# Shaping a minibinder for a Collinsella regulator

The target is the lineage-specific thermal regulator protein from Collinsella.

Target sequence: MTPSQMLKGVLEGCVLALIGRGETYGYELVGALAACGLPGIAEGTLYPLLMRLEKKGFIASVYRESEVGPRRKYYRITEAGAEEVASFAEEFANLSIVVERALGASQADASNAPEAPGVNDRSEMEGHHA

Starting binder: NKAKDENEPDEDGLWTRAENRALEKIEAQLLEQGKAEVLRRTGVSEEEVEAMSEEAKEAFEMLALLQGFVMLPRAALGLA

Modelled complex:
């Protein structure tokens, strides 16, 4: 119930999802979070999150070699991390439905359907037949 | 709240103190973004929010914060 605990879960899940797009490093993650709508996050704020994700086994560190400059510590997602992203996505799809219902009680089009992303609806049905 | 720093299993890792300070800033950013989106979606003005009862303002702020919480994962997961 605490907003602080919920925020921690959201940030961990989002960072993990961004790492799941491909190997990345802390400064690049700052930019990726800004692109997601959360600018101004210091790299030092991400470090504890990355340590927790690594401790949980959801990401692993890799070092990119550099000829002369400092090496960068890169992170990549593990198989367990990818499963966690899928679980996280499901949880936040459910939360999103609740939020949309609360917002769209009087706006039928916004709250009407479970996650049909504006598609023609004849195929979106989830893992329908391709 | 940040008062529950031992709530996280990591003993005094930066997660408990430094993270809580940073989390306050992030929470404020998400609340601001969420408020903007809730107002945009509902058509409620800031003046109307100001006129709400304290209970309604608390509910509005929670909804705004939750809206901010869902906007970020939507982008990070690549969802439309």
């Amino acid at each position: 119930m605490t907003p602080s605990q919920m925020l921690k879960g959201v940030l961990e899940g989002c960072v993990l999802a961004l790492i799941g797009r491909g190997e990345t490093y802390g400064y690049e993650l700052v930019g990726a979070l800004a692109a997601c709508g959360l600018p101004g996050i210091a790299e030092g704020t991400l470090y504890p999150l990355l340590m927790r994700l690594e401790k949980k086994g959801f990401i692993a560190s890799v070092y990119r070699e550099s000829e002369v400059g400092p090496r960068r510590k890169y992170y990549r997602i593990t198989e367990a991390g990818a499963e966690e992203v899928a679980s996280f996505a499901e949880e936040f799809a459910n939360l999103s439905i609740v939020v949309e219902r609360a917002l769209g009680a009087s706006q039928a089009d916004a709250s009407n359907a479970p996650e049909a992303p504006g598609v023609n609806d004849r195929s979106e049905m989830e893992g329908h037949h391709a | 709240n940040k008062a529950k720093d031992e709530n996280e299993p990591d003993e005094d890792g930066l997660w408990t103190r430094a993270e809580n300070r940073a989390l306050e800033k992030i929470e404020a950013q998400l609340l601001e973004q969420g408020k903007a989106e809730v107002l945009r979606r509902t058509g409620v003005s800031e003046e109307e929010v100001e006129a709400m009862s304290e209970e309604a303002k608390e509910a509005f702020e929670m909804l705004a914060l939750l809206q901010g919480f869902v906007m970020l994962p939507r982008a990070a997961l690549g969802l439309a």

Every structure and change in binding described here is a computer prediction, not a laboratory measurement.

## The binder's helices and N-terminal loop

Problem: Round 1 gives the binder tyrosine in place of Asn7, methionine in place of Leu72 and leucine in place of Ala76. Loop residue Asn7 has no stable partner. On helix 3, Leu72 rests against target Cys14, Cys36 and Leu38, while Ala76 meets target Cys14 and Leu18 and hydrogen-bonds through its backbone to Arg21. What happens?

Solution: The modelled interface deteriorates, and the starting design remains the baseline. The binder can no longer be placed reliably. Crowding near target Cys14 is plausible, but no single substitution can be blamed.

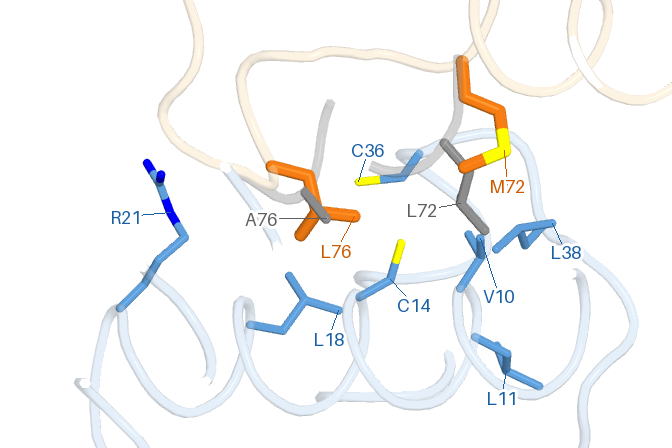
Leucine in place of Ala76 and methionine in place of Leu72 near target Cys14, Leu18 and Cys36, with old side chains gray, new ones orange and target residues blue. These views use one predicted model apiece and draw its polar contacts as dashes; the text counts only contacts that most of the models share.

Problem: Round 2 puts alanine in place of Lys4, a binder loop residue with no lasting target contact. Does it matter?

Solution: The modelled interface improves, and Ala4 joins the baseline. Alanine finds no partner either, and binder Leu30 loses touch with target Leu38, so the contacts do not explain the gain.

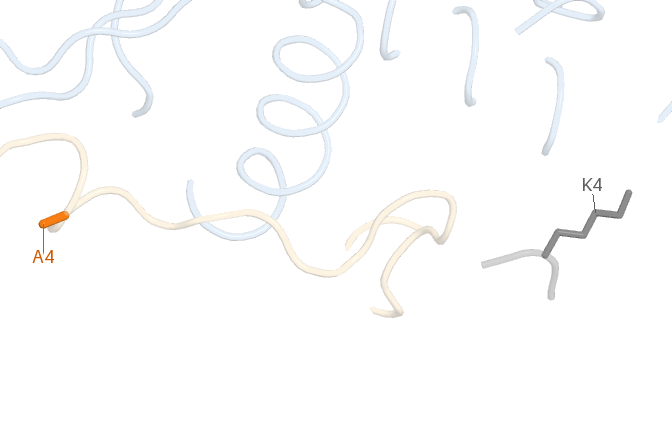
Alanine in place of Lys4, with the old binder overlaid on the new pose and no target residue nearby.

Problem: On binder helix 1, Gln29 hydrogen-bonds to the backbone of target Gly37. How does methionine in place of Gln29 fare in round 3?

Solution: The modelled interface deteriorates, so the baseline stands. Methionine lies against target Pro39, but its side chain cannot donate a hydrogen bond. In this setting, the new packing probably fails to repay that loss.

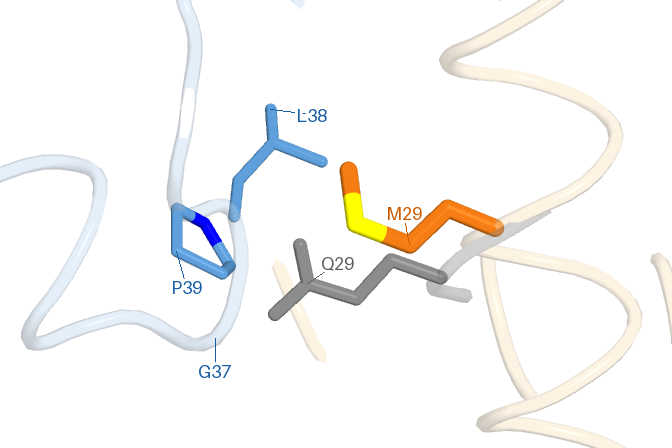
Methionine in place of Gln29 beside target Gly37, Leu38 and Pro39.

Problem: Round 4 tries valine in place of Phe69, whose ring reaches from binder helix 3 to target Met6 and Leu7. What does a smaller hydrophobic residue do?

Solution: Phenylalanine stays, because the modelled interface deteriorates. Valine touches target Val10 instead. Its short, branched side chain likely cannot cover the nonpolar surface that the ring spans.

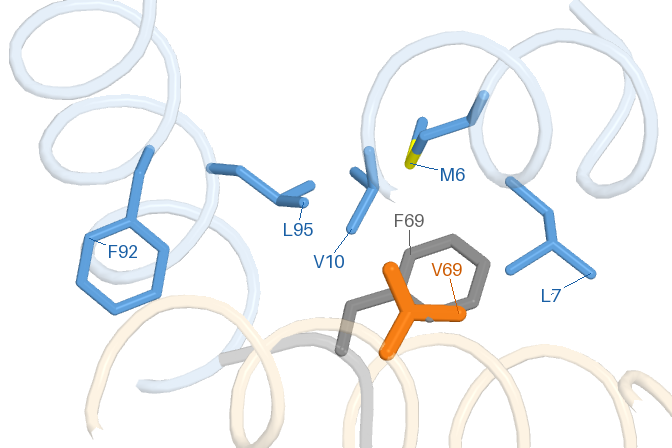
Valine in place of Phe69 among target Met6, Leu7 and Val10.

Problem: Binder Leu72 sits against target Cys14, Cys36 and Leu38. What follows from arginine in place of Leu72 in round 5?

Solution: The modelled interface deteriorates sharply, and the substitution is dropped. No dependable binding arrangement emerges. Burying a charge means stripping away its water, and this nonpolar patch probably offers little in return.

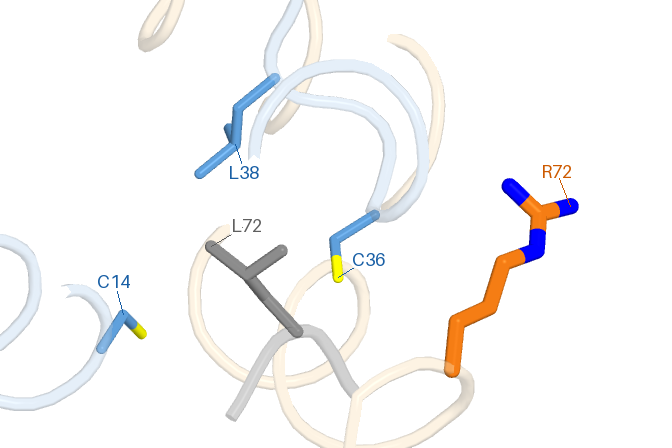
Arginine in place of Leu72, overlaid on the earlier pose beside target Cys14, Cys36 and Leu38.

Problem: Round 6 places isoleucine in place of Pro9, which lies in the binder's loop without a regular target partner. What is the effect?

Solution: The modelled interface deteriorates, so proline is retained. Isoleucine also lacks a partner, although binder Gln29 and Leu30 gain contacts around target Leu38. The contacts leave this result unexplained; proline may usefully restrict the loop's motion.

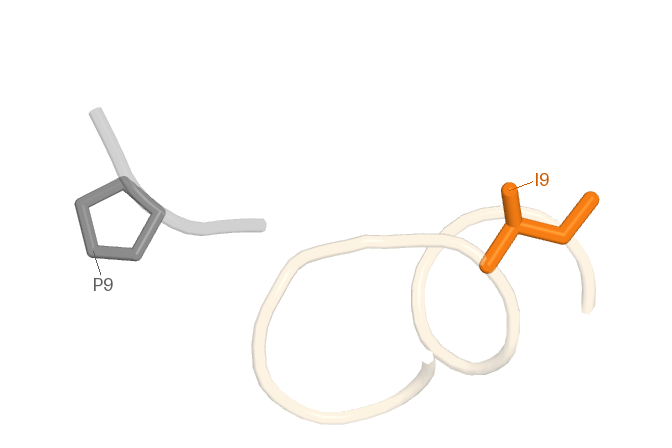
Isoleucine in place of Pro9, with the old binder overlaid on the new pose and no target residue nearby.

## Along the target's C-terminal helix

Problem: Round 7 combines isoleucine in place of Thr42, phenylalanine in place of Leu66 and glutamine in place of Val70. On binder helix 1, Thr42 grazes target Leu103, Ser106 and Gln107. On helix 3, Leu66 meets target Met6, and Val70 meets target Phe92, Leu95 and Ser96. How does the combination fare?

Solution: The modelled interface deteriorates, and none is kept. The binder shifts: Ile42 meets target Ser106, Phe66 takes Val70's former partners plus target Val99, and Gln70 retains only target Phe92. Binder Glu19 loses its salt bridge to target Arg52. Added bulk or polarity may disturb the fit, but their effects cannot be separated.

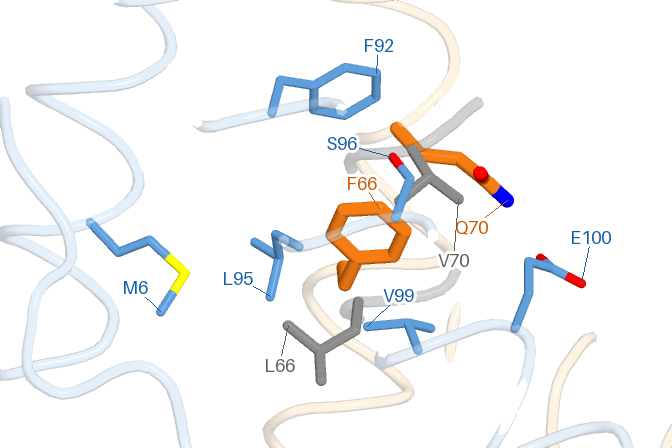
Phenylalanine in place of Leu66 and glutamine in place of Val70 near target Met6, Phe92, Leu95 and Val99.

Problem: Arg41, on binder helix 1, forms a salt bridge with target Glu100, leans on Leu103 and hydrogen-bonds through its backbone to Gln107. What does asparagine in place of Arg41 do in round 8?

Solution: The modelled interface deteriorates, leaving the baseline unchanged. Of those contacts, only the backbone bond survives. A short, neutral side chain probably suits this acidic neighbourhood less than a long, positive one.

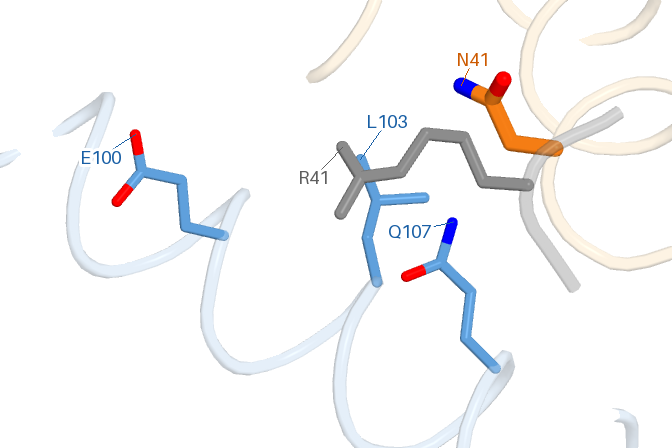
Asparagine in place of Arg41 beside target Glu100, Leu103 and Gln107.

Problem: Round 9 brings glutamate in place of Lys2, leucine in place of Asp5 and arginine in place of Leu66. The two binder loop residues have no stable partners, while Leu66 touches target Met6. What results?

Solution: All three are discarded as the modelled interface deteriorates. Arg66 only brushes target Val99. Binder Arg74 gains a hydrogen bond to target Ser96, but binder Glu19 again loses its salt bridge. A charge at position 66 may suit the nonpolar surroundings poorly, though the loop substitutions could also contribute.

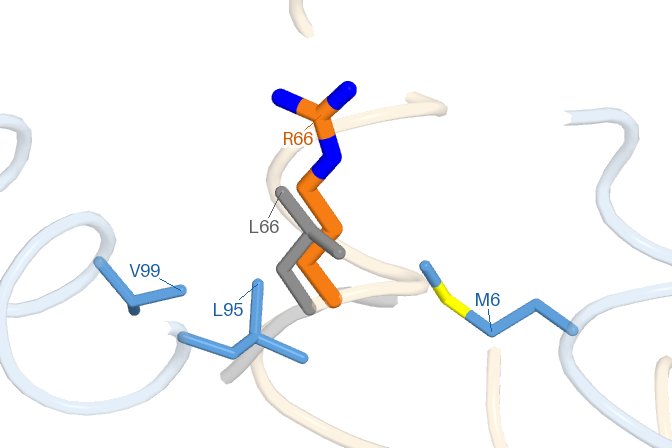
Arginine in place of Leu66 near target Met6, Leu95 and Val99.

## Around target Leu38 and Phe92

Problem: Round 10 gives the binder lysine in place of Glu27, methionine in place of Gln29 and alanine in place of Pro73. On helix 1, Glu27 skims target Pro3 and Leu7, and Gln29 bonds to target Gly37. On helix 3, Pro73 contacts target Val10, Cys14, Phe88 and Phe92. How does the model respond?

Solution: The modelled interface improves greatly, and all three enter the baseline. Lys27 lies against target Leu7, Met29 against target Leu38 and Pro39, and Ala73 against target Phe88 and Phe92. Binder Leu30 regains target Leu38.

Alanine supplies the backbone hydrogen-bond donor that proline lacks, so it may steady helix 3. Still, the credit belongs to the group. Met29 is unfavourable alone in round 3, and here it may be either helped or outweighed by its companions.

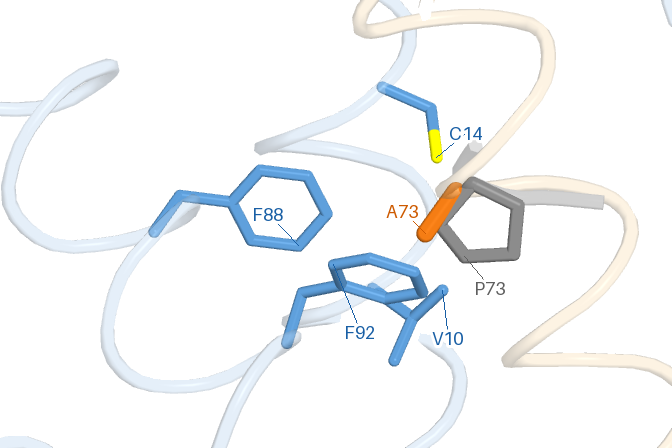
Alanine in place of Pro73 among target Val10, Cys14, Phe88 and Phe92.

Problem: Round 11 alters binder helix 3 with methionine in place of Val70, arginine in place of Ala73 and valine in place of Ala75. Val70 touches target Phe92, Leu95, Ser96 and Val99, and Ala73 touches target Phe88 and Phe92. Ala75 meets target Cys36 and bonds through its backbone to Arg21. What do larger side chains bring?

Solution: The modelled interface deteriorates severely, and the set is rejected. In a shifted pose, Met70 keeps only target Ser96, Arg73 bonds to the backbone of target Ala35 and Cys36, and Val75 has no lasting partner. Arginine may fit poorly beside the aromatic rings, although this round does not isolate it.

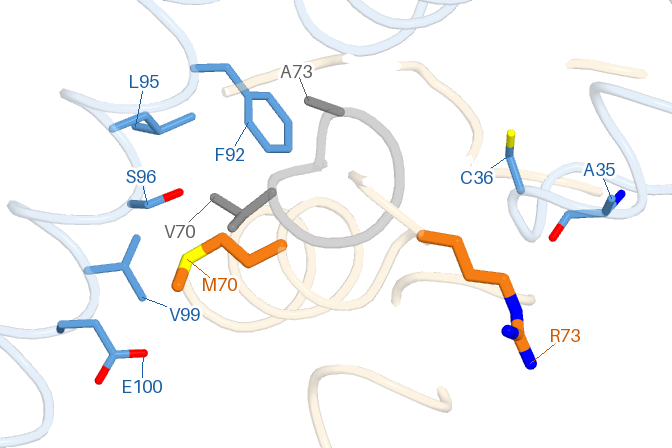
Methionine in place of Val70 and arginine in place of Ala73, with target Ala35, Cys36, Phe92 and Ser96.

Problem: Binder Leu72 still contacts target Cys14, Cys36 and Leu38. How does arginine in place of Leu72 fare on the current baseline in round 12?

Solution: Once more the modelled interface deteriorates steeply, and leucine stays. Arginine abandons those partners to touch target Gly37 and bond to its backbone, while binder Gln33 loses its own bond there. The charge seems to avoid the nonpolar patch.

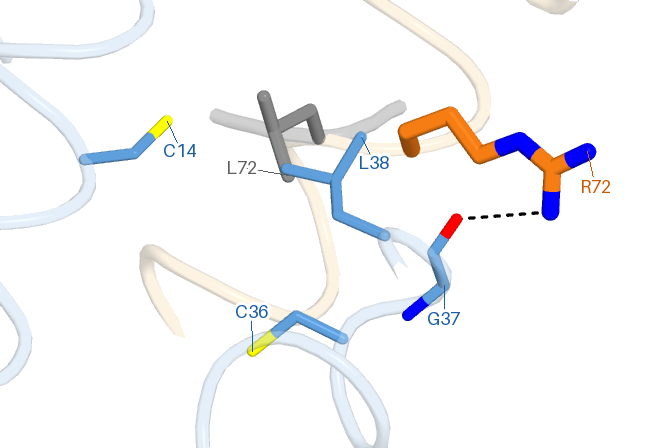
Arginine in place of Leu72 near target Cys14, Cys36, Gly37 and Leu38.

Problem: Round 13 offers the same target patch tryptophan in place of Leu72. What does a large aromatic residue do?

Solution: Here too the modelled interface deteriorates greatly, so the baseline holds. Tryptophan reaches target Cys14 and Leu38 and bonds to the Cys36 backbone, but the binder moves, and its Met29, Leu30 and Gln33 lose contacts. The site apparently selects for size as well as hydrophobicity.

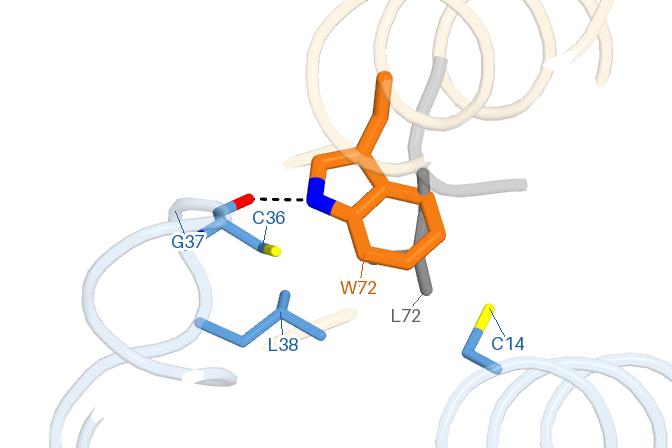
Tryptophan in place of Leu72 beside target Cys14, Cys36 and Leu38.

Problem: Binder Val70 lies against target Phe92, Leu95, Ser96 and Val99. What comes of phenylalanine in place of Val70 in round 14?

Solution: The modelled interface is essentially unchanged, and valine remains. The ring keeps all those partners except Val99, suggesting room for a larger hydrophobic residue but little reward.

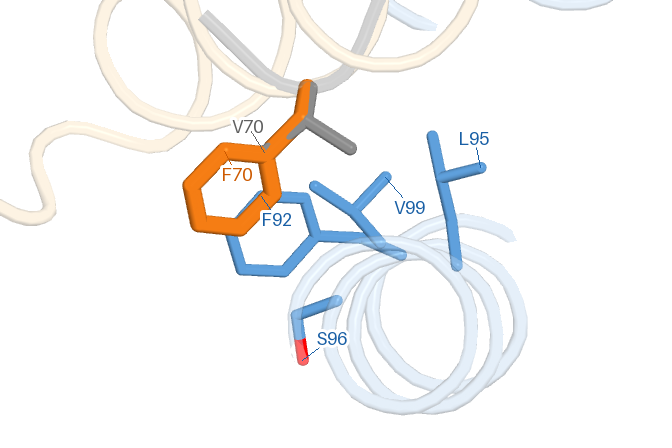
Phenylalanine in place of Val70 against target Phe92, Leu95, Ser96 and Val99.

## The charged edges of the interface

Problem: Round 15 tests lysine in place of Arg41, the binder residue that pairs with target Glu100 and touches Leu103. Does the kind of positive side chain matter?

Solution: The modelled interface holds about level, and arginine is kept. Lysine makes no salt bridge and only grazes target Leu103. Taken with the asparagine result, this suggests that charge or length matters more than the specific bridge.

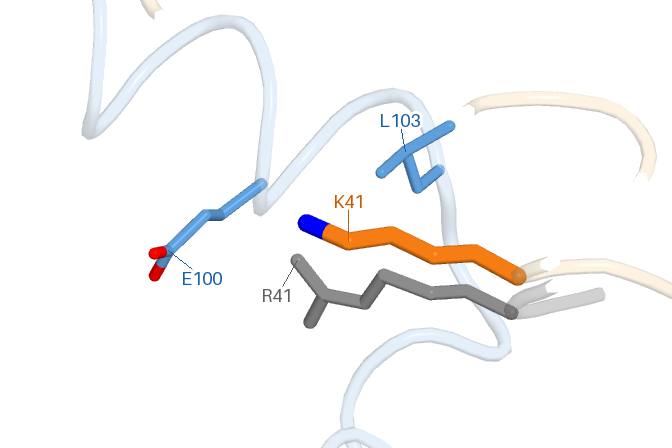
Lysine in place of Arg41 near target Glu100 and Leu103.

Problem: Binder loop residue Leu14 has no consistent target contact in the baseline. What does glutamate in place of Leu14 do in round 16?

Solution: The modelled interface improves, and Glu14 is carried forward. It rests against target Arg52 and hydrogen-bonds to it through its own backbone, while binder Ile26 gains target Leu7. Leucine makes that backbone bond in some earlier models, so glutamate may help by drawing the loop toward a positive surface, although no salt bridge appears.

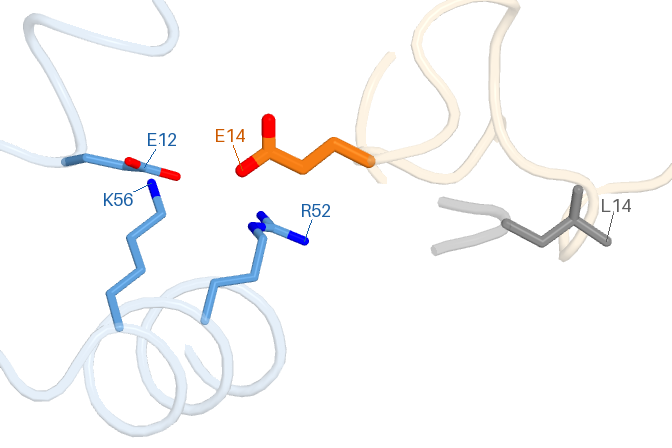
Glutamate in place of Leu14 near target Glu12, Arg52 and Lys56, with the old binder overlaid on the new pose.

Problem: Round 17 combines aspartate in place of Glu6, methionine in place of Gln67 and leucine in place of Arg74. Binder loop residue Glu6 has no stable partner; on helix 3, Gln67 meets target Val99 and Arg74 meets target Phe92. What is the net effect?

Solution: Little changes in the modelled interface overall, and none is adopted. Met67 adds target Leu103, Asp6 and Leu74 lack partners, and binder Asp10 loses its salt bridge to target Lys8. Gains and losses may cancel.

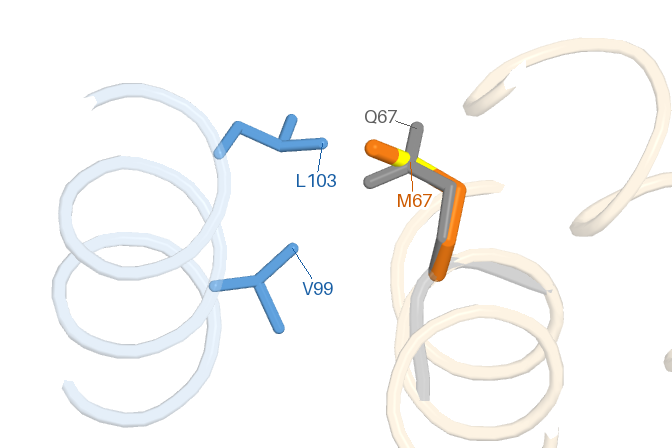
Methionine in place of Gln67 beside target Val99 and Leu103.

Problem: Binder loop residue Trp15 lies across target Lys8, Glu12 and Arg52. How does glutamate in place of Trp15 fare in round 18?

Solution: The modelled interface comes out about the same, so tryptophan stays. Glutamate merely brushes target Pro48, and binder Asp10 and Glu14 lose their bonds to the target. The contacts do not explain this tolerance, though attraction to nearby positive residues might compensate.

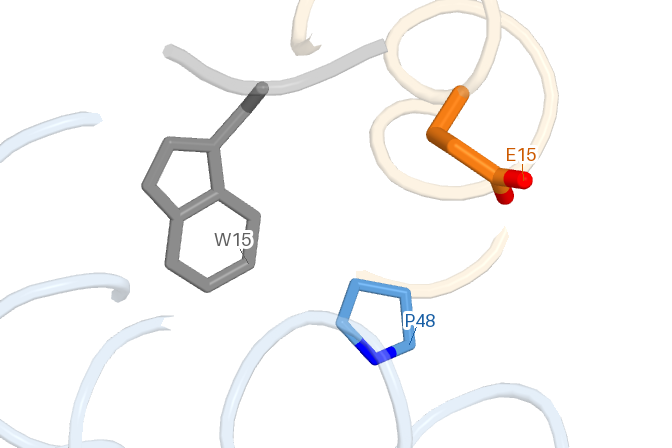
Glutamate in place of Trp15 near target Pro48, with the old binder overlaid on the new pose.

## The whole interface

The best design comes from round 16 and carries Ala4, Glu14, Lys27, Met29 and Ala73. Its modelled interface is confidently predicted and greatly improved over the start.

Final binder: NKAADENEPDEDGEWTRAENRALEKIKAMLLEQGKAEVLRRTGVSEEEVEAMSEEAKEAFEMLALLQGFVMLARAALGLA

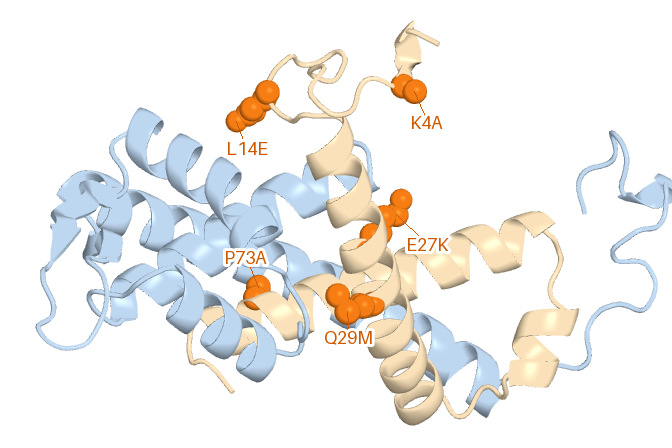
The final complex, with the target pale blue, the binder pale orange and side chains that differ from the start as orange spheres.

The predictions favor a hydrophobic face on binder helix 3. Position 72 is best served by leucine against target Cys14, Cys36 and Leu38, and position 69 by a broad ring over target Met6 and Leu7. Position 70 accepts valine or phenylalanine. Leucine at 66 and alanines at 73, 75 and 76 complete the face, although their support comes only from combined substitutions, as does that for Lys27 with Met29 on helix 1.

At the edges, the predictions favor a long, positive side chain at binder position 41 near target Glu100, and glutamate at 14 near target Arg52. Binder Trp15 matters less than its contacts suggest, while Ala4 and Pro9 are preferred without any lasting contact. The models argue against shrinking Phe69, against a short, neutral residue at 41 and, most clearly, against a positive charge or a bulky ring at 72.